# Side-chain replacements in a minibinder against a DUF4304 protein

This site on a DUF4304 domain-containing protein from Microbacteriaceae posed a mixed chemical problem. Its loops presented aromatic and aliphatic side chains among exposed backbone groups, while neighboring strands carried positive charges. A partner had to cover the greasy surfaces and still satisfy the polar groups beside them.

The target sequence: MTGLPEIPPDWFRWRLRRRGRNAPIVPDVPAQEIYAAVIKDVVSPALREQGLVGSGGRYSIKSETHWALLALQKSWYSDSAEVRFTVNLMVVRRDDWDELVREHPYYGKKPSAITTYRDPVRQVRIGELVDDFEDKWWRIFSGQDMDAVQSDLLGNLIDVGLPWLRSQVAETSAH

The starting design, a 75-residue helical minibinder: MEAEMILARIRANPDIGEIFQQAYALFQERHPGEELDPEDFREALVEVTRDPLYAGEYERFDPAALVEAIELFRQ

Co-folded model of the target and the binder:
Amino acid sequence: MTGLPEIPPDWFRWRLRRRGRNAPIVPDVPAQEIYAAVIKDVVSPALREQGLVGSGGRYSIKSETHWALLALQKSWYSDSAEVRFTVNLMVVRRDDWDELVREHPYYGKKPSAITTYRDPVRQVRIGELVDDFEDKWWRIFSGQDMDAVQSDLLGNLIDVGLPWLRSQVAETSAH
Amino acid sequence: MEAEMILARIRANPDIGEIFQQAYALFQERHPGEELDPEDFREALVEVTRDPLYAGEYERFDPAALVEAIELFRQ
């Protein structure tokens, strides 16, 4: 038995105990694969259950009057050892968007939640919606136990991000 | 060399590629028919970028490397 002092969550120690110290060590799952699995198996299903459409970290509230978008955005430094990511949110009336595209053709037919736009597009990063206005980033390390990360992420998406999107759609629906 | 580092980041993170393509489109709108000017392209990158860490990285590179990276990515 070879427990490691100050090792990460029990999942990592559990793997080592189950296989024994002298057994071949299975390479840690790359952080990018864990991130992709969290999106595919946890985030996408949960958001679809909340009525959103989308996949691959890009989601929207289906609406004939608004673009209401939620996107997970990986940091520049993400690699196989570590992925950092945050959540971007945006809402704009489709009529307002069409007007913006006439003024700024490069904006394109469909907005992106990871691009900066002008008023009246309402954009926020999820950290701006929590108490101290700090950047909110999640970190995934290779071989990491996903349970704590995915629970915190889902809580923020469902209890913070979605309410903001819905409130902005309602707020900008006035004639 | 710097361009290859940037391109490797784009390949590992499609969000970077999306931002670079938006900046390219903005440059073309502002400067139709012109070759990519390095400083103008970097300004376009900063303008379209929401993530300040991305914007901070653009300042670390030679602007010519940013141009070379998007040109290679678009091939």

All structures and binding outcomes here were predicted by computer, and none was measured. Each trial made two replacements in the binder and was compared with the working design, the best one up to that point.

Trial 1. I16V+F20Y was predicted to bind much worse. Ile16 and Phe20, in the binder's second helix, had both rested against the target's Trp76, and the variant could not be placed with confidence. Valine removes a carbon and tyrosine adds a polar hydroxyl, so either could have spoiled the nonpolar seat for the indole ring.

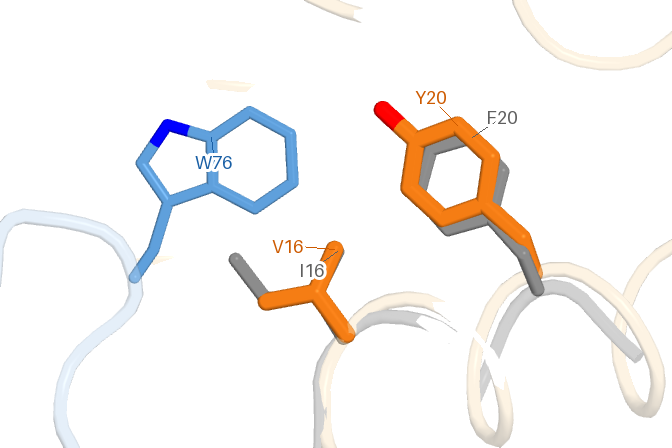
I16V+F20Y beside the target's Trp76, with old side chains in gray, new ones in orange and target residues in blue. Here and below, any dashes link polar atoms that lie close in one sampled model; the text goes by what most predictions agree on, which may be fewer bonds.

Trial 2. With L26I+V48G, computed binding fell sharply. The binder's Leu26 had leaned on the target's Tyr106, and Val48, in helix 3, had shared a backbone hydrogen bond with the target's Thr116. No reliable complex emerged. Glycine can form that bond too, but its flexibility may have loosened the helix, while isoleucine's earlier branch may have fitted the tyrosine poorly.

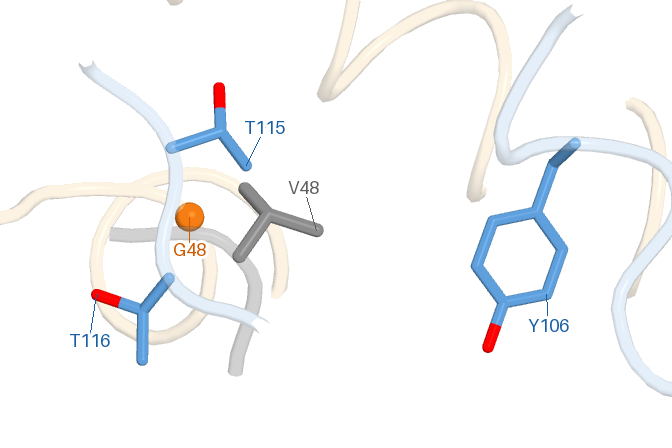
V48G with the target's Tyr106, Thr115 and Thr116.

Trial 3. The predicted effect of E18I+V48A was strongly negative. Glu18, in binder helix 2, had formed a salt bridge with the target's Arg58, hydrogen-bonded to its Ser112 and touched its Ile114. Isoleucine can supply neither polar interaction, a plausible cost, although the binder's Val48 shrank as well and the variant's position was uncertain.

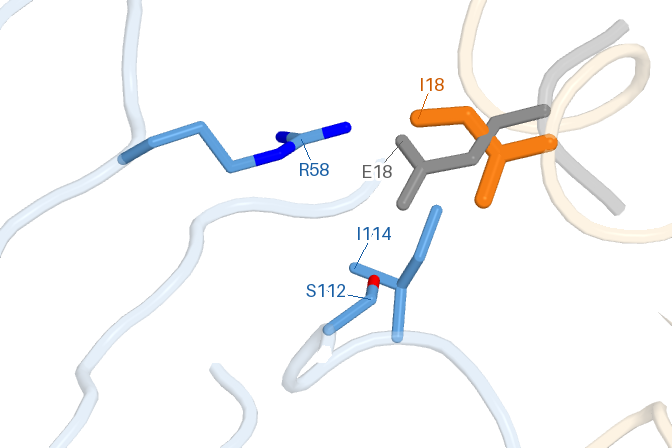
E18I with the target's Arg58, Ser112 and Ile114.

Trial 4. E18P+R50G was predicted to destabilize the complex severely. The binder's loop residue Arg50 had stretched across the target's Asn88, Ile114, Thr115, Thr116 and Gln123, hydrogen-bonding to the backbone of Ala113 and Val124. Glycine left nothing to fill that space, while proline removed the acid at binder position 18 and may have bent its helix. No convincing binding arrangement remained.

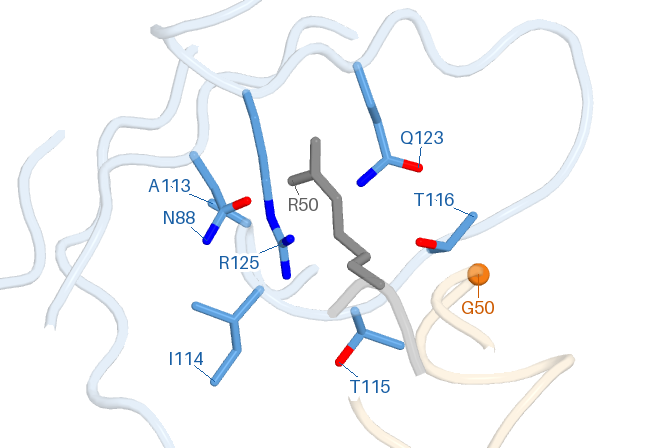
R50G with target residues including Asn88, Ile114, Thr115 and Gln123.

Trial 5. Computed binding dropped steeply for R9M+E29D. Arg9, in binder helix 1, had lain against the target's Trp76 and Tyr77 and bonded to the backbone from Trp76 to Ser78. The binder's Glu29 had covered the target's His104, Pro105 and Tyr106, bonding to the backbone of the last. The variant had no dependable placement, perhaps because methionine cannot donate those hydrogen bonds and aspartate has a shorter reach.

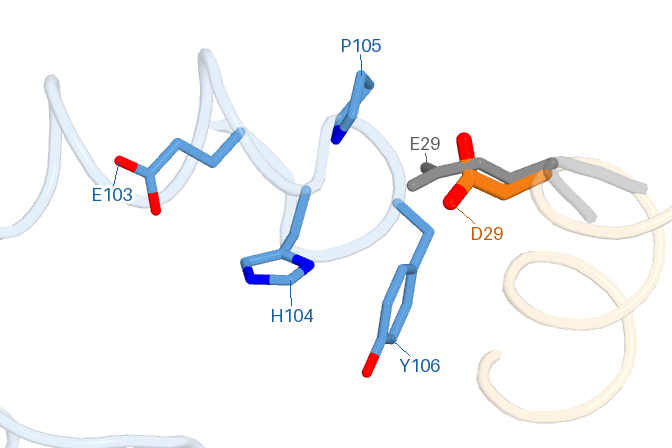
E29D, overlaid on the earlier pose, with the target's His104, Pro105 and Tyr106.

Trial 6. E18P+F61W was predicted to bind far worse. Proline again removed the binder's Glu18 salt bridge, and the binder's loop residue Phe61, which had touched the target's Trp76, became bulkier. With no trustworthy model of the complex, and proline present as in trial 4, the effect of the larger ring remained unknown.

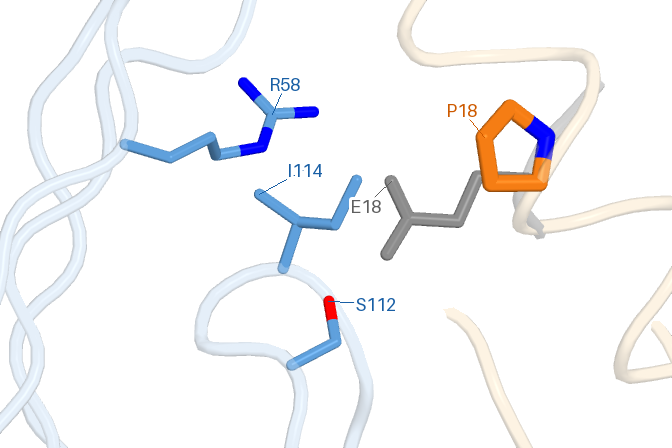
E18P with the target's Arg58, Ser112 and Ile114.

Trial 7. For I16L+F73G, the predicted effect was large and negative. Leucine reshaped the binder side chain that met the target's Trp76, whereas Phe73, in binder helix 5, had made no lasting contact with the target. The complex could not be modelled confidently. Exchanging a large ring for glycine may have weakened the binder's own fold, so leucine was not necessarily responsible.

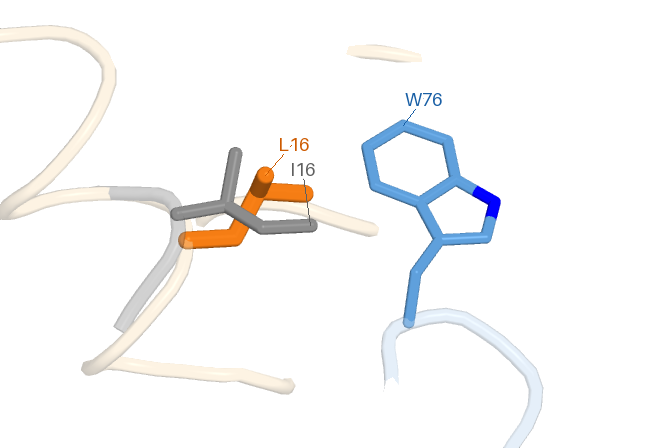
I16L beside the target's Trp76.

Trial 8. V48M+L53M sent computed binding far down. The binder's Val48 had bonded to the target's Thr116 through its backbone, and Leu53, in helix 4, had only grazed the target's Trp137. Methionine preserves both the backbone and the nonpolar character, so the old contacts did not explain why this variant found no secure position.

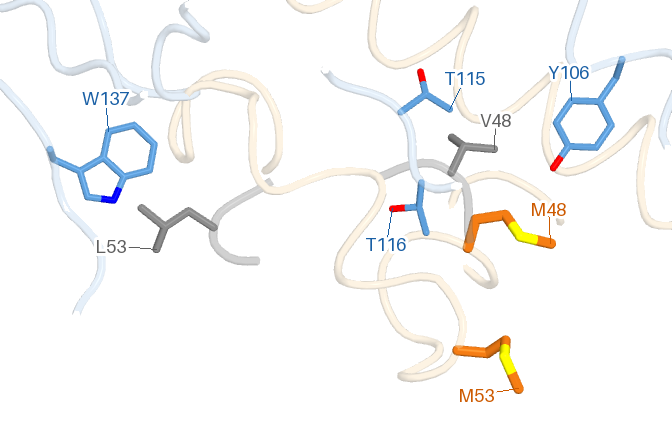
V48M+L53M, overlaid on the earlier pose, with the target's Tyr106, Thr116 and Trp137.

Trial 9. D51F+L53P was predicted to destabilize the complex greatly. Asp51, in a binder loop, had paired with the target's Arg125 and touched its Trp137. Phenylalanine gave up that charge pairing, and proline could have altered the start of binder helix 4. Either might account for the lack of a well-defined complex.

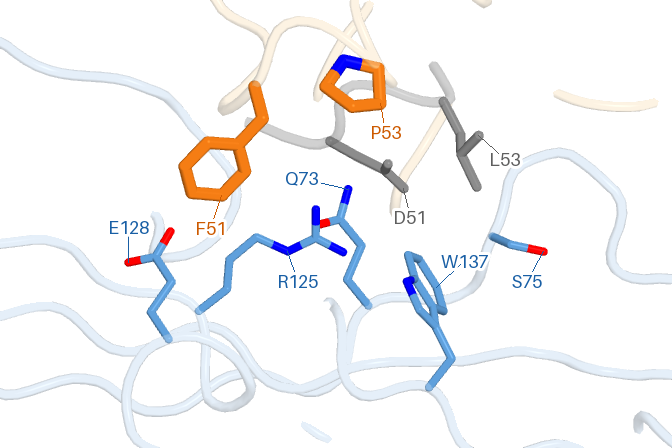
D51F+L53P, overlaid on the earlier pose, with target residues including Arg125 and Trp137.

Trial 10. Computed binding went down heavily with A12L+E57R. The binder's Ala12 had bonded through its backbone to the target's Lys74, while Glu57, in helix 4, had lain along the target's Trp76 and Tyr77 and hydrogen-bonded to the tyrosine. The new arrangement was uncertain. Leucine may have crowded a close approach, and arginine brought positive charge to a site already carrying several basic residues.

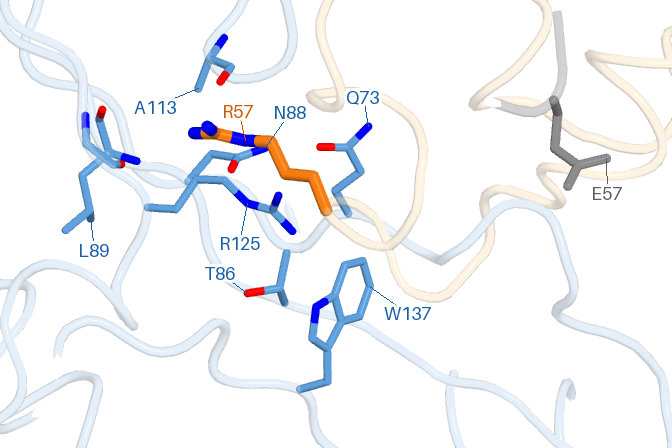
E57R, overlaid on the earlier pose, with target residues including Gln73, Asn88, Arg125 and Trp137.

Trial 11. R9K+R50L was predicted to bind better and became the working design. The binder's Lys9 kept its packing and backbone hydrogen bond with the target's Trp76, but lost the arginine's contacts with Tyr77 and Ser78. The binder's Leu50 still fitted against the target's Asn88, Ile114 and Thr115 and bonded through its backbone to Thr116, giving up the arginine's other contacts. Elsewhere, the binder's Asn13 lost a hydrogen bond to the target's Lys74, and its Asp15 no longer touched the target's Gln73. Leucine may have filled the space without the cost of placing a charge near the target's Arg125, though neither replacement was tested alone.

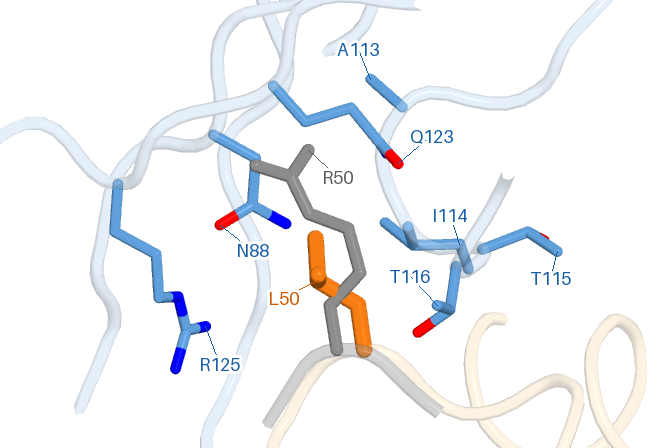
R50L with target residues including Asn88, Ile114, Thr115, Thr116 and Arg125.

Trial 12. I10L+Y58F raised computed binding and was carried forward with the previous pair. Binder position 10, in helix 1, had no persistent target contact before or after. In binder helix 4, Phe58 met the target's Trp76 as the tyrosine had. The binder's Lys9 gained a hydrogen bond to the backbone of the target's Ser78, and its Asp15 touched the target's Gln73 again, while its Leu50 lost the bond to the target's Thr116. Shedding a hydroxyl may have suited the nonpolar surroundings, or leucine may have adjusted the binder's internal packing.

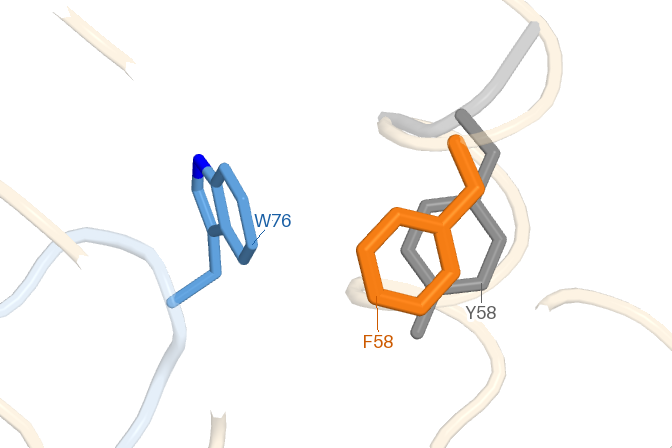
Y58F beside the target's Trp76.

Trial 13. The predicted effect of I19N+L50M was markedly negative. Ile19, in binder helix 2, had packed against the target's Ile114, whereas asparagine hydrogen-bonded to that residue's backbone. The binder's Met50 reproduced the leucine's contacts, including a backbone bond with the target's Ile114. The binder's Glu29 and Tyr54 gained packing, but its Lys9 and Ala12 lost their bonds to the target's Ser78 and Lys74. Losing nonpolar cover on Ile114 seemed the likelier cause, though methionine could not be cleared.

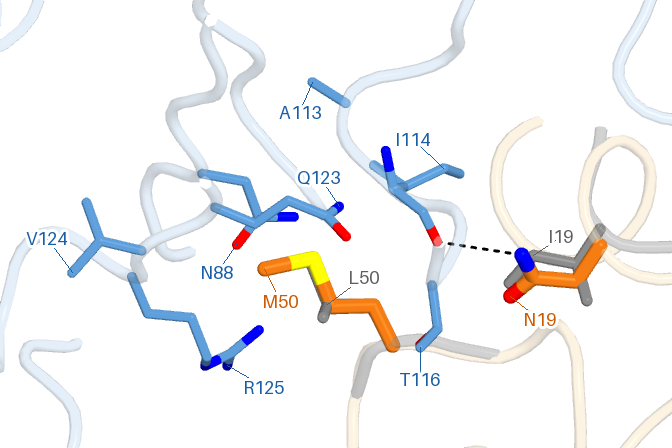
I19N+L50M with target residues including Asn88, Ala113, Ile114 and Thr116.

Trial 14. Q22L+L53Q was predicted to bind much worse. Gln22, in binder helix 2, had only brushed the target's Tyr106, Tyr107, Thr115 and Tyr117, and the binder's Leu53 by then rested on the target's Tyr77. The variant could not be positioned reliably. Glutamine may have been a poorer partner than leucine for the Tyr77 ring.

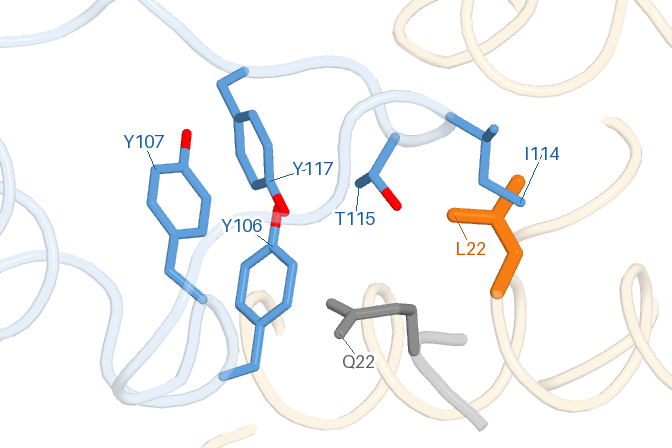
Q22L, overlaid on the earlier pose, with the target's Tyr106, Tyr107, Thr115 and Tyr117.

Trial 15. With Q22L+E59R, computed binding fell a long way. Glu59, in binder helix 4, had no regular target contact, so direct interactions offered little explanation for the absence of a credible complex. Leucine may have been unwelcome among the hydroxyl-bearing target residues near binder position 22, or the charge reversal may have acted at a distance.

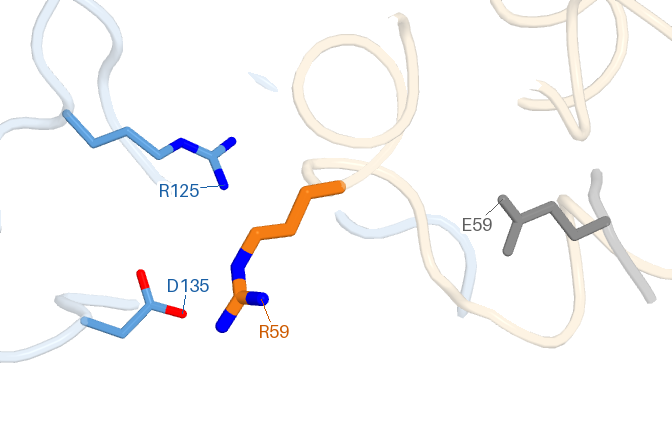
E59R, overlaid on the earlier pose, with the target's Arg125 and Asp135.

Trial 16. Q22L+D51F was predicted to destabilize the complex substantially. Phenylalanine again removed the salt bridge between the binder's Asp51 and the target's Arg125, and no firm placement resulted. Every variant carrying either replacement had fared poorly, which cast suspicion on both without isolating either.

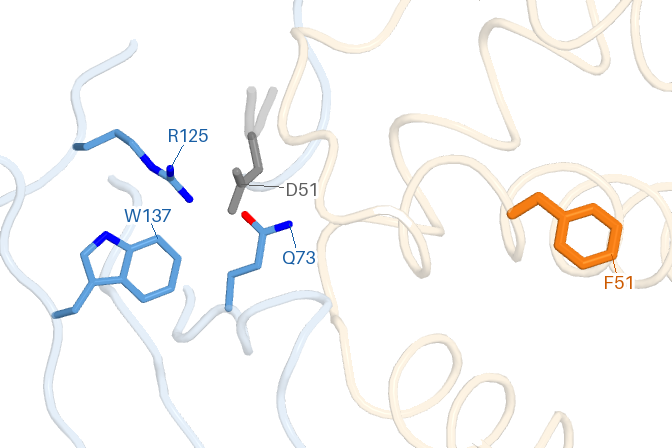
D51F, overlaid on the earlier pose, with the target's Gln73, Arg125 and Trp137.

Trial 17. A12L+P14D was predicted to bind far worse. The binder's Leu12 touched the target's Trp76 in place of alanine's backbone bond to Lys74. Asp14, in binder helix 2, formed a salt bridge with the target's Lys74, which proline had scarcely reached. These attractive contacts belonged to a different binding orientation, however, so they were not simply additions to the existing interface.

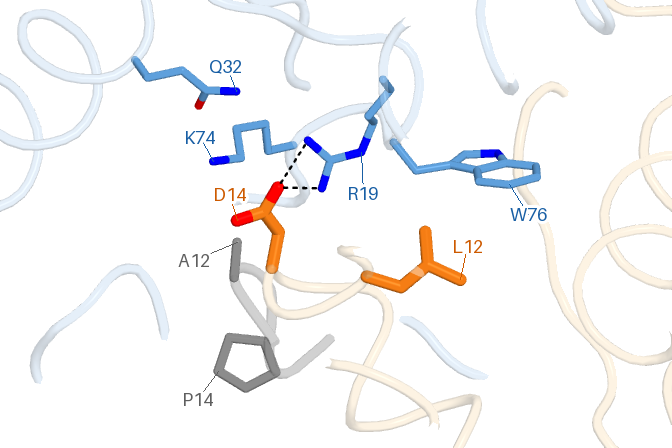
A12L+P14D, with the old binder overlaid on the new pose, and the target's Arg19, Gln32, Lys74 and Trp76.

The best design was that of trial 12, carrying R9K+I10L+R50L+Y58F. It was predicted to bind far better than the starting design, with a confidently modelled interface.

Its sequence: MEAEMILAKLRANPDIGEIFQQAYALFQERHPGEELDPEDFREALVEVTLDPLYAGEFERFDPAALVEAIELFRQ

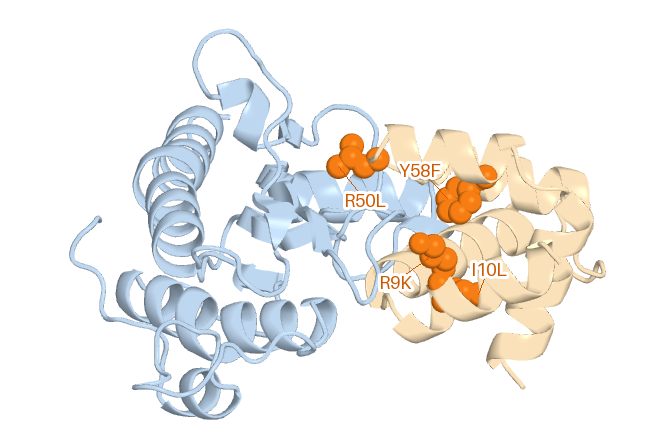
The final complex, with the target in pale blue, the binder in pale orange and side chains that differ from the start as orange spheres.

The predictions favored a binder that covered the target's exposed nonpolar side chains. The target's Trp76 was surrounded by the binder's Ile16, Tyr54, Phe58 and Phe61, with Lys9 and Glu57 alongside. The target's Ile114 was met by the binder's aliphatic Ile19 and Leu50, its Tyr106 by Ala25, Leu26 and Glu29, and its Tyr77 by Leu53 and Glu57.

Around these patches, the favored design placed the binder's acidic Asp15 and Glu18 against the target's Arg58, and Asp51 against the target's Arg125. A hydrogen-bond donor at binder position 9 reached the backbone of the target's Trp76 and Ser78, while the binder's backbone at positions 12 and 48 to 50 bonded to the target's Lys74, Thr116 and Ile114.

Because replacements came in pairs, the warnings remained inferences. The predictions disfavored removing or reversing interface acids, putting glycine or proline in helices, making position 19 polar, placing leucine at 12 or 22, and altering Ile16 or Val48. They favored modest adjustments that kept the nonpolar cover and charge pairs intact, even where some hydrogen bonds were given up.